# Fitting an antibody to a HEAT repeat protein

How does an antibody grip a surface where charged groups, aromatic rings and exposed backbone lie side by side? Covering the greasy parts is favorable, but each polar group buried with them loses its water and needs a new partner. That is the problem posed by a patch of helices and loops on a HEAT repeat domain-containing protein from Bacteroidota.

All structures and binding outcomes here are computed, not measured.

Target: MKQKIYLSLTDNDIKALKAFVETKGSDDLKSLLKLQIEKEDQDSYIRHNAYLALSDMSGFKTEDFNDNSHLTYDLGLRLYHKRALKNYFQKIVNDLKSEKLITVKECENLEKVKDCLELIKSKL

Starting antibody Fv: VH: QVQLVQSGAEVKKPGASVKVSCKAFGYTFTDYEMHWVRQAPGQGLEWVGWIHPEEGVPRYAQKFQGRVTMTRDTSISTAYMELSRLRSDDTAVYYCARDGDGDSEETLAYWGQGTMVTVSS VL: DIQMTQSPSSVSASVGDRVTIACQASQSVLDFLNWYQQRPGKAPQLLIYKATSLHSGVPSRFSGSGSGTDFTLTINSLQPEDFATYYCQQDKGSSSTFGGGTKLEIK

Predicted complex (target, then binder):
């Protein structure tokens, strides 16, 4: 018998589920939970390293901006700074074992911090 | 033919304010940041801040936080820098300078002629 | 703020000499480093941007090198019109900083 379940998980819940999935659970449950856990790990890695990249480029601390911060008006990044983000973000994509490329043009079009996260995710 | 034309020299007493203007010609004013740089007599260049004219949001060097205000009037393609609570060590030539072209990685390629501000008791 | 240290503060050289001016940042500015020439009584003029790129109209005897924290401006075959003060500027991020300047005097 199959059921649909919708969960909102904490970081601790994810750690516990990783351990549980490796030892117990049906093959379908293991596959589903493994995919969801891997997605959450990727999202955390992307967020952490994108914020570090923006902090390094702008000089602002990661706690001083958020997803809605504007790269130009809040972080003071101009077009050529945005072009240089390609190398930072390509490293994140490569670290997550993707061969997809971030282009300079895609970086030039970034406006907000959340757009950086979405661009990186789009390359996985 | 990018050209930046600044207002004339000013003589001020300590404690006063000064407002320097920079009128832009030959490009779309709202597309590029305008920087302000000063130079005391016999001294080096000192970055004061910049403003993006479209949004009107400035950034200031920490040294000038609380004393400088950068604004613009887009209808006449003019940037302004106002420095308050003037002291004798604010005596300097104040330059406006624009970034390079949007596709260029040049920065501060175009400079105004400078405005001498003298602060004396 | 990123500090820029420029050396030497002055240099004397003869026409035809090769002159090297150094600039050091307190932390990496990648290649966001520019060089300016300022003649007495004039506004600064851009020489080099992005550490190595020559601005339009600048003679090829000028060159820039370096990345990260250590940068060099080189003038080959010094000419009388090169008598000026030279500044580096970092342009990484939301603020900018100039070096203290190097005054080039011609013997």

H: and L: mark the antibody's heavy and light chains, and target residues have no prefix. Numbering is sequential along each chain. Each mutant is built on and compared with the template, the best design so far.

## H:glutamate 55 to tyrosine, H:aspartate 103 to methionine

H:Glu55 in CDR-H2 rests against Tyr73, and the backbone of H:Asp103 in CDR-H3 hydrogen-bonds to Arg83. How do these changes affect affinity?

Result: Predicted affinity decreases, so the template stays.

Removing two acids may weaken attraction to a site bearing Arg78 and Arg83, but the mutant has no reliable pose to check.

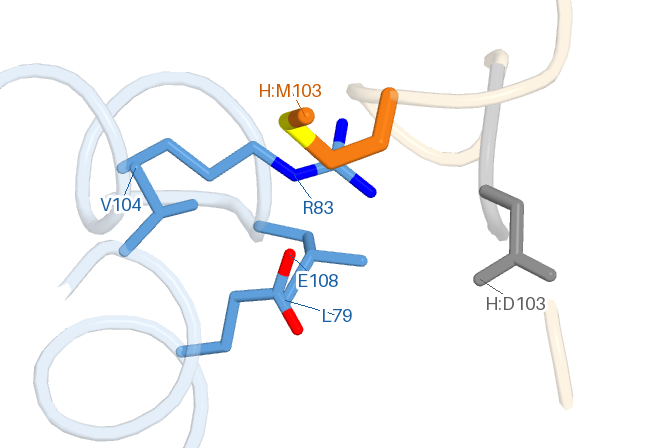
H:aspartate 103 to methionine, overlaid on the template's pose near Leu79 and Arg83, with the old side chain gray, the new orange and the target blue. Only one of the repeated predictions is pictured each time, with dashes for its possible hydrogen bonds; the text goes by what most predictions agree on, which may be fewer bonds.

## H:serine 104 to aspartate, L:leucine 30 to methionine, L:aspartate 91 to leucine

H:Ser104 grazes Arg83, and L:Leu30 touches Tyr88. L:Asp91 in CDR-L3 salt-bridges to Arg78 and hydrogen-bonds to Tyr80. Does this mutant bind better?

Result: No, it is predicted to bind far worse.

Leucine cannot make aspartate's polar side-chain bonds, a plausible cause, though the other changes may contribute.

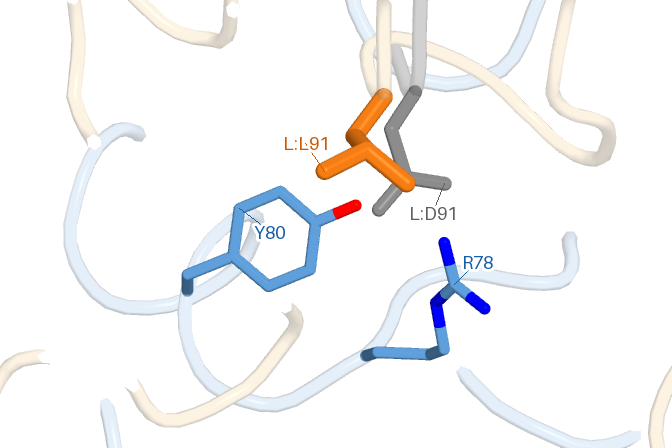
L:aspartate 91 to leucine, with Arg78 and Tyr80.

## H:aspartate 103 to glycine, L:phenylalanine 32 to asparagine

H:Asp103 meets Arg83 through its backbone, while L:Phe32 in CDR-L1 nestles among Met57, Tyr80, His81 and Ala84. Does affinity stay intact?

Result: No, predicted affinity drops sharply.

Small, polar asparagine probably fills the ring's niche poorly, and glycine may loosen CDR-H3.

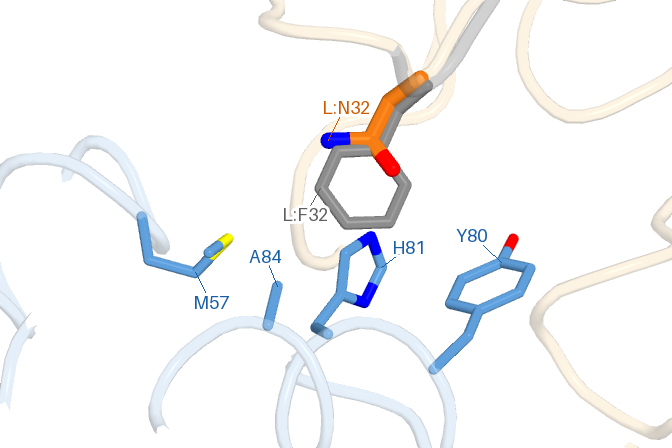
L:phenylalanine 32 to asparagine, overlaid on the template's pose among Met57, Tyr80, His81 and Ala84.

## H:glutamate 55 to threonine, H:glutamate 105 to aspartate

H:Glu55 lies against Tyr73, and H:Glu105 in CDR-H3 against Tyr80. Say we shorten both: gain, loss or no real change?

Result: A large predicted loss.

Packing against the tyrosines may suffer, but without a dependable pose, neither change can be singled out.

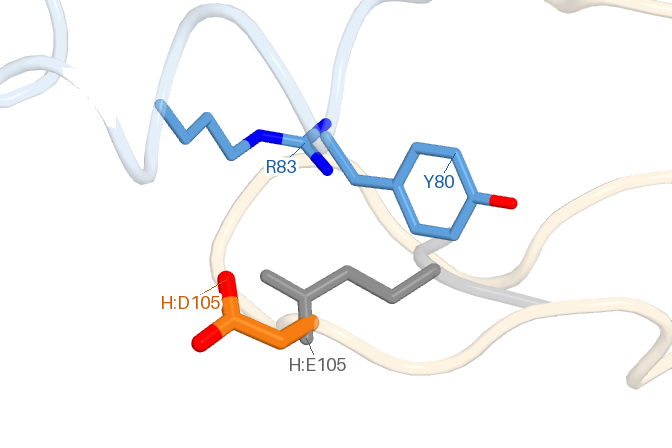
H:glutamate 105 to aspartate, with Tyr80 and Arg83.

## H:glutamate 55 to asparagine, H:aspartate 99 to asparagine, L:leucine 30 to tyrosine

H:Glu55 contacts Tyr73, H:Asp99 in CDR-H3 salt-bridges to Arg78, and L:Leu30 in CDR-L1 touches Tyr88. What happens to affinity?

Result: Computed affinity decreases greatly.

Two acids become neutral amides while a bulkier ring arrives. The contacts do not reveal which matters.

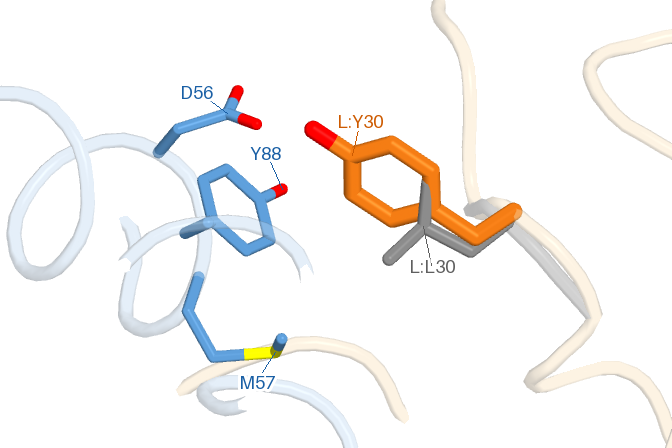
L:leucine 30 to tyrosine, overlaid on the template's pose near Asp56, Met57 and Tyr88.

## H:glutamate 55 to isoleucine, L:glycine 93 to serine

H:Glu55 leans on Tyr73, and the backbone of L:Gly93 in CDR-L3 hydrogen-bonds to His81 and the Met57 backbone. Does binding improve?

Result: No, modelled binding is far worse.

Glycine lets backbones approach closely, so even serine may crowd this spot. Isoleucine could share the blame.

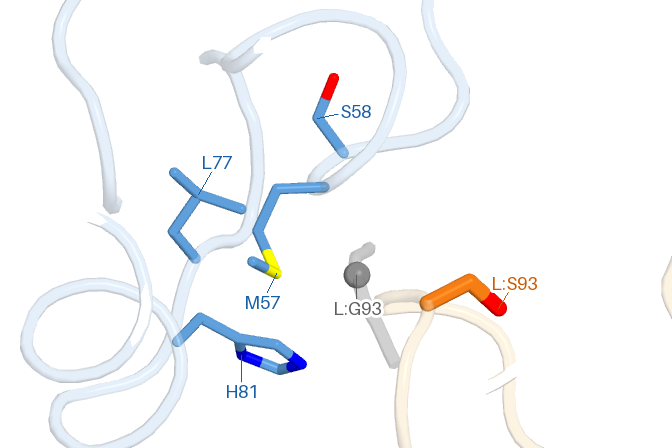
L:glycine 93 to serine, with Met57, Ser58 and His81.

## H:glutamate 33 to aspartate, H:glutamate 105 to methionine

H:Glu33 in CDR-H1 sits against Arg78, and H:Glu105 against Tyr80. Is affinity preserved?

Result: No, predicted affinity falls steeply.

Aspartate may be too short to reach Arg78 well, and methionine removes a negative charge near Arg83.

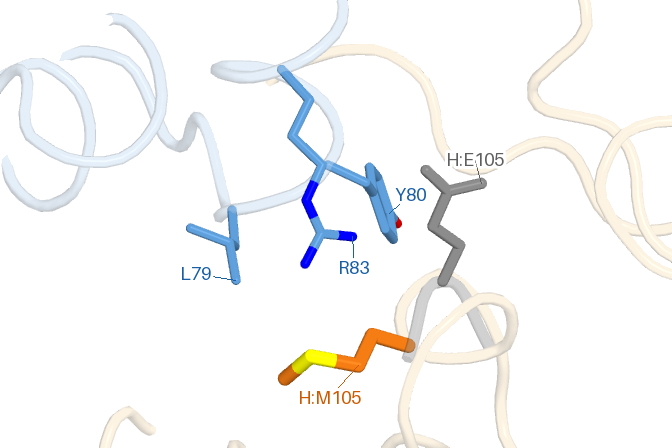
H:glutamate 105 to methionine, with Leu79, Tyr80 and Arg83.

## H:histidine 52 to aspartate, H:arginine 59 to asparagine

In CDR-H2, H:His52 touches Tyr73. H:Arg59 lies against Phe60 and Asp74 and hydrogen-bonds to the backbone of Tyr73 and Asp74. Gain, loss or no real change?

Result: A predicted gain, and both changes enter the template.

H:Asp52 keeps the Tyr73 contact and adds a hydrogen bond to it. H:Asn59 only brushes Gly76, while H:Trp50 now meets Arg78. The new contacts and a more negative charge may outweigh what the arginine provided, though neither change is tested alone.

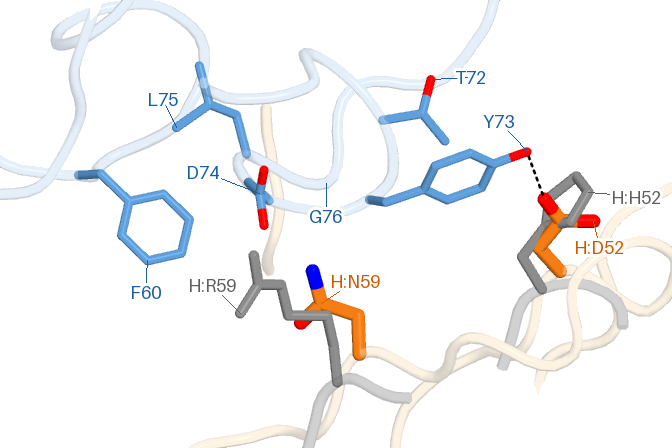
H:histidine 52 to aspartate and H:arginine 59 to asparagine, with Phe60, Tyr73, Asp74 and Gly76.

## H:glutamate 105 to tyrosine, L:lysine 92 to arginine

H:Glu105 contacts Tyr80. L:Lys92 in CDR-L3 salt-bridges to Asp56, hydrogen-bonds to that residue's backbone and lies along Met57. How does affinity respond?

Result: Predicted affinity decreases sharply.

Arginine keeps the charge, but its broad tip may fit Asp56 less well. Tyrosine could also crowd Tyr80.

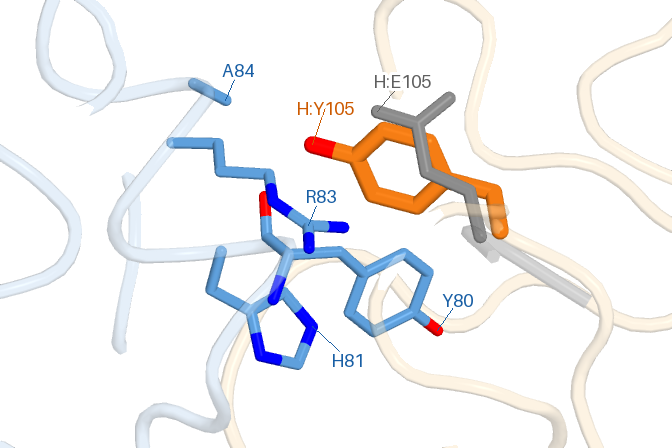
H:glutamate 105 to tyrosine, overlaid on the template's pose near Tyr80 and Arg83.

## H:glutamate 105 to aspartate, L:aspartate 91 to methionine, L:serine 94 to tyrosine

H:Glu105 touches Tyr80, and L:Asp91 bonds to Arg78 and Tyr80. L:Ser94 in CDR-L3 hydrogen-bonds to the Ser58 backbone and contacts Phe60 and Gly76. Is binding stronger?

Result: No, it is predicted to be far weaker.

Like leucine earlier, methionine at L:91 probably deprives Arg78 and Tyr80 of a polar partner.

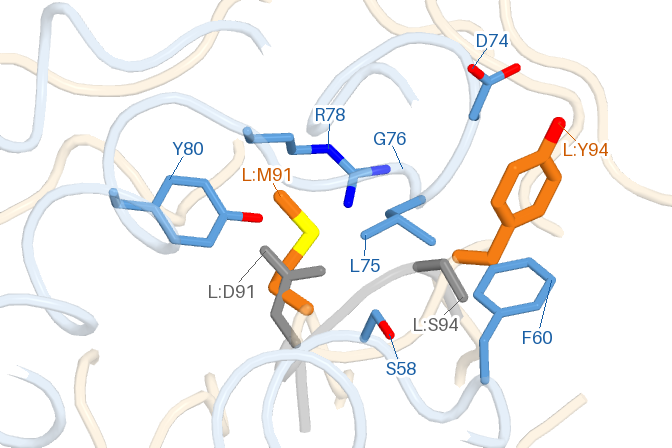
L:serine 94 to tyrosine and L:aspartate 91 to methionine, with Ser58, Phe60, Arg78 and Tyr80.

## H:aspartate 99 to tryptophan, L:glycine 93 to leucine

H:Asp99 pairs with Arg78, and L:Gly93 hugs the Met57 backbone. Does affinity hold?

Result: No, computed affinity drops steeply.

Both replacements add considerable bulk, so crowding is a reasonable guess, although the mutant cannot be placed with confidence.

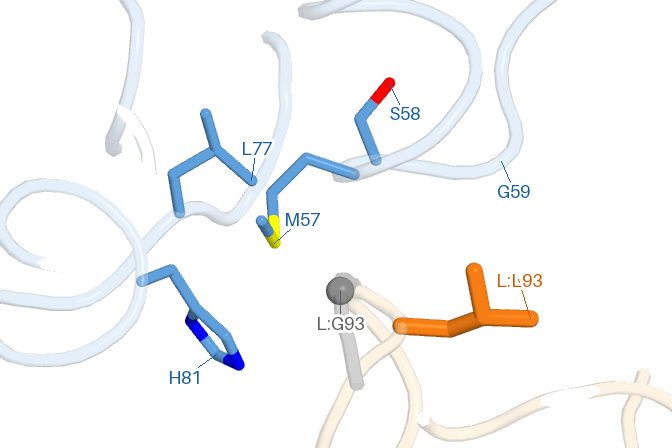
L:glycine 93 to leucine, with Met57, Ser58, Leu77 and His81.

## H:aspartate 99 to glutamine, H:glutamate 105 to aspartate, L:serine 94 to tyrosine

H:Asp99 salt-bridges to Arg78, H:Glu105 touches Tyr80, and L:Ser94 meets Ser58, Phe60 and Gly76. Say we change all three: gain, loss or neither?

Result: A large predicted gain, and this mutant becomes the template.

L:Tyr94 lies against Phe60, Leu75 and Gly76, while its backbone keeps the Ser58 bond and adds one to Arg78. H:Asp105 salt-bridges to Arg83, which loses its bond to the H:Gly102 backbone. H:Gln99 gives up the Arg78 bridge and only skims Tyr80, but H:Glu33 and H:Glu106 now contact that tyrosine, the former with a hydrogen bond.

H:Asp105 and L:Tyr94 also appear in the unsuccessful mutant carrying L:Met91. The difference therefore lies in keeping L:Asp91, adding H:Gln99, or both.

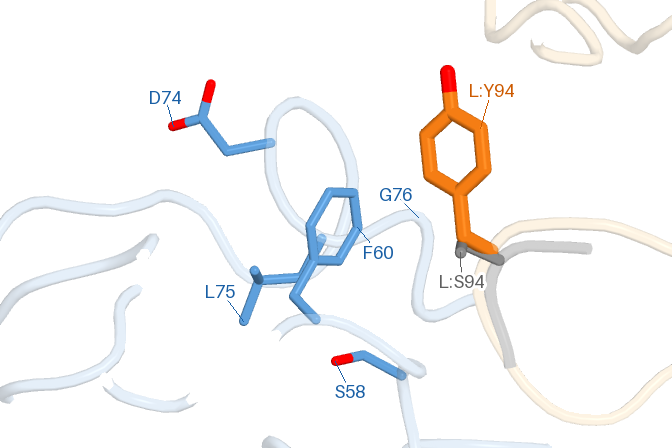
L:serine 94 to tyrosine, with Ser58, Phe60, Leu75 and Gly76.

## H:glutamate 33 to aspartate, L:tyrosine 94 to lysine

In this template, H:Glu33 salt-bridges to Arg78 and hydrogen-bonds to Tyr80, while L:Tyr94 covers Phe60, Leu75 and Gly76. What is the effect on affinity?

Result: Predicted affinity decreases greatly.

The shorter acid may again lack reach, and lysine brings a charge to a largely nonpolar patch.

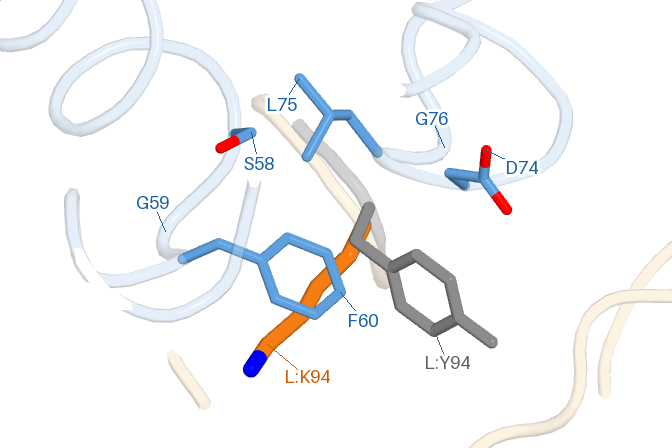
L:tyrosine 94 to lysine, with Phe60, Leu75 and Gly76.

## L:lysine 92 to valine, L:glycine 93 to lysine

L:Lys92 pairs with Asp56, and the L:Gly93 backbone bonds to Met57, Arg78 and His81. Does moving the lysine along improve binding?

Result: No, modelled binding is far worse.

Valine cannot form the salt bridge, and there is probably no room for lysine where glycine sits.

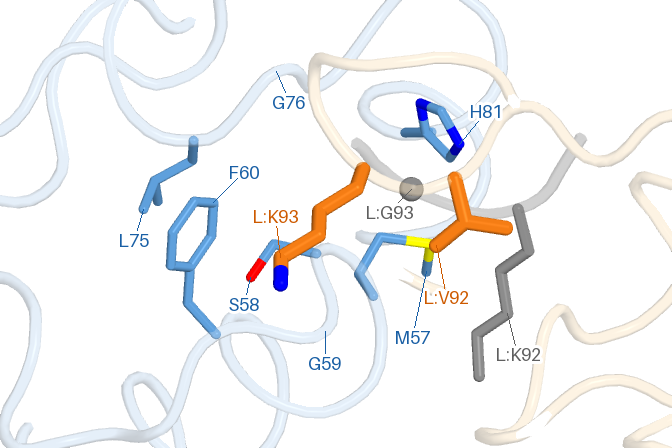
L:lysine 92 to valine and L:glycine 93 to lysine, with Met57, Ser58 and His81.

## What this target wants

The best design carries H:Asp52, H:Asn59, H:Gln99, H:Asp105 and L:Tyr94. It has a confidently modelled interface and is predicted to bind far better than the start.

Final sequences: VH: QVQLVQSGAEVKKPGASVKVSCKAFGYTFTDYEMHWVRQAPGQGLEWVGWIDPEEGVPNYAQKFQGRVTMTRDTSISTAYMELSRLRSDDTAVYYCARQGDGDSDETLAYWGQGTMVTVSS VL: DIQMTQSPSSVSASVGDRVTIACQASQSVLDFLNWYQQRPGKAPQLLIYKATSLHSGVPSRFSGSGSGTDFTLTINSLQPEDFATYYCQQDKGYSSTFGGGTKLEIK

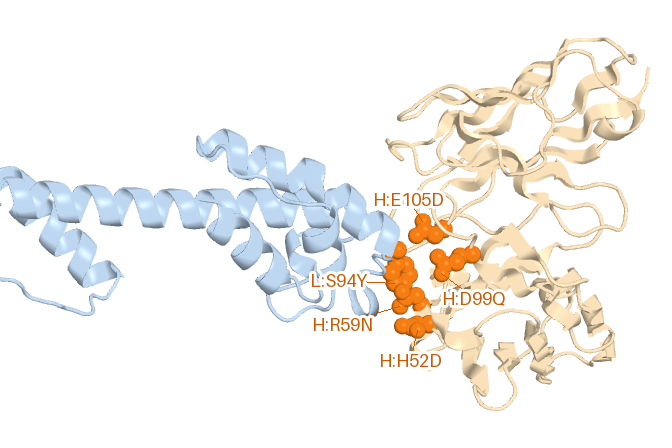
The final complex, with the target pale blue, the antibody pale orange and the changed side chains as orange spheres.

The predictions favor well-placed acids: H:Glu33 and L:Asp91 for Arg78 and Tyr80, H:Asp105 for Arg83, and H:Asp52 for Tyr73. Not every salt bridge is needed, since the best design has a neutral glutamine at H:99.

They also favor aromatic packing, with L:Phe32 against Met57 and Tyr80, L:Tyr94 over Phe60 and Leu75, and H:Trp50 beside Arg78. In CDR-L3, L:Lys92 supplies a positive partner for Asp56, and L:Gly93 lets the backbones meet.

They argue against a greasy residue at L:91, a side chain at L:93, a shorter acid at H:33, and losing the ring at L:32 or L:94. Every mutant combines changes, so each of these preferences remains an inference.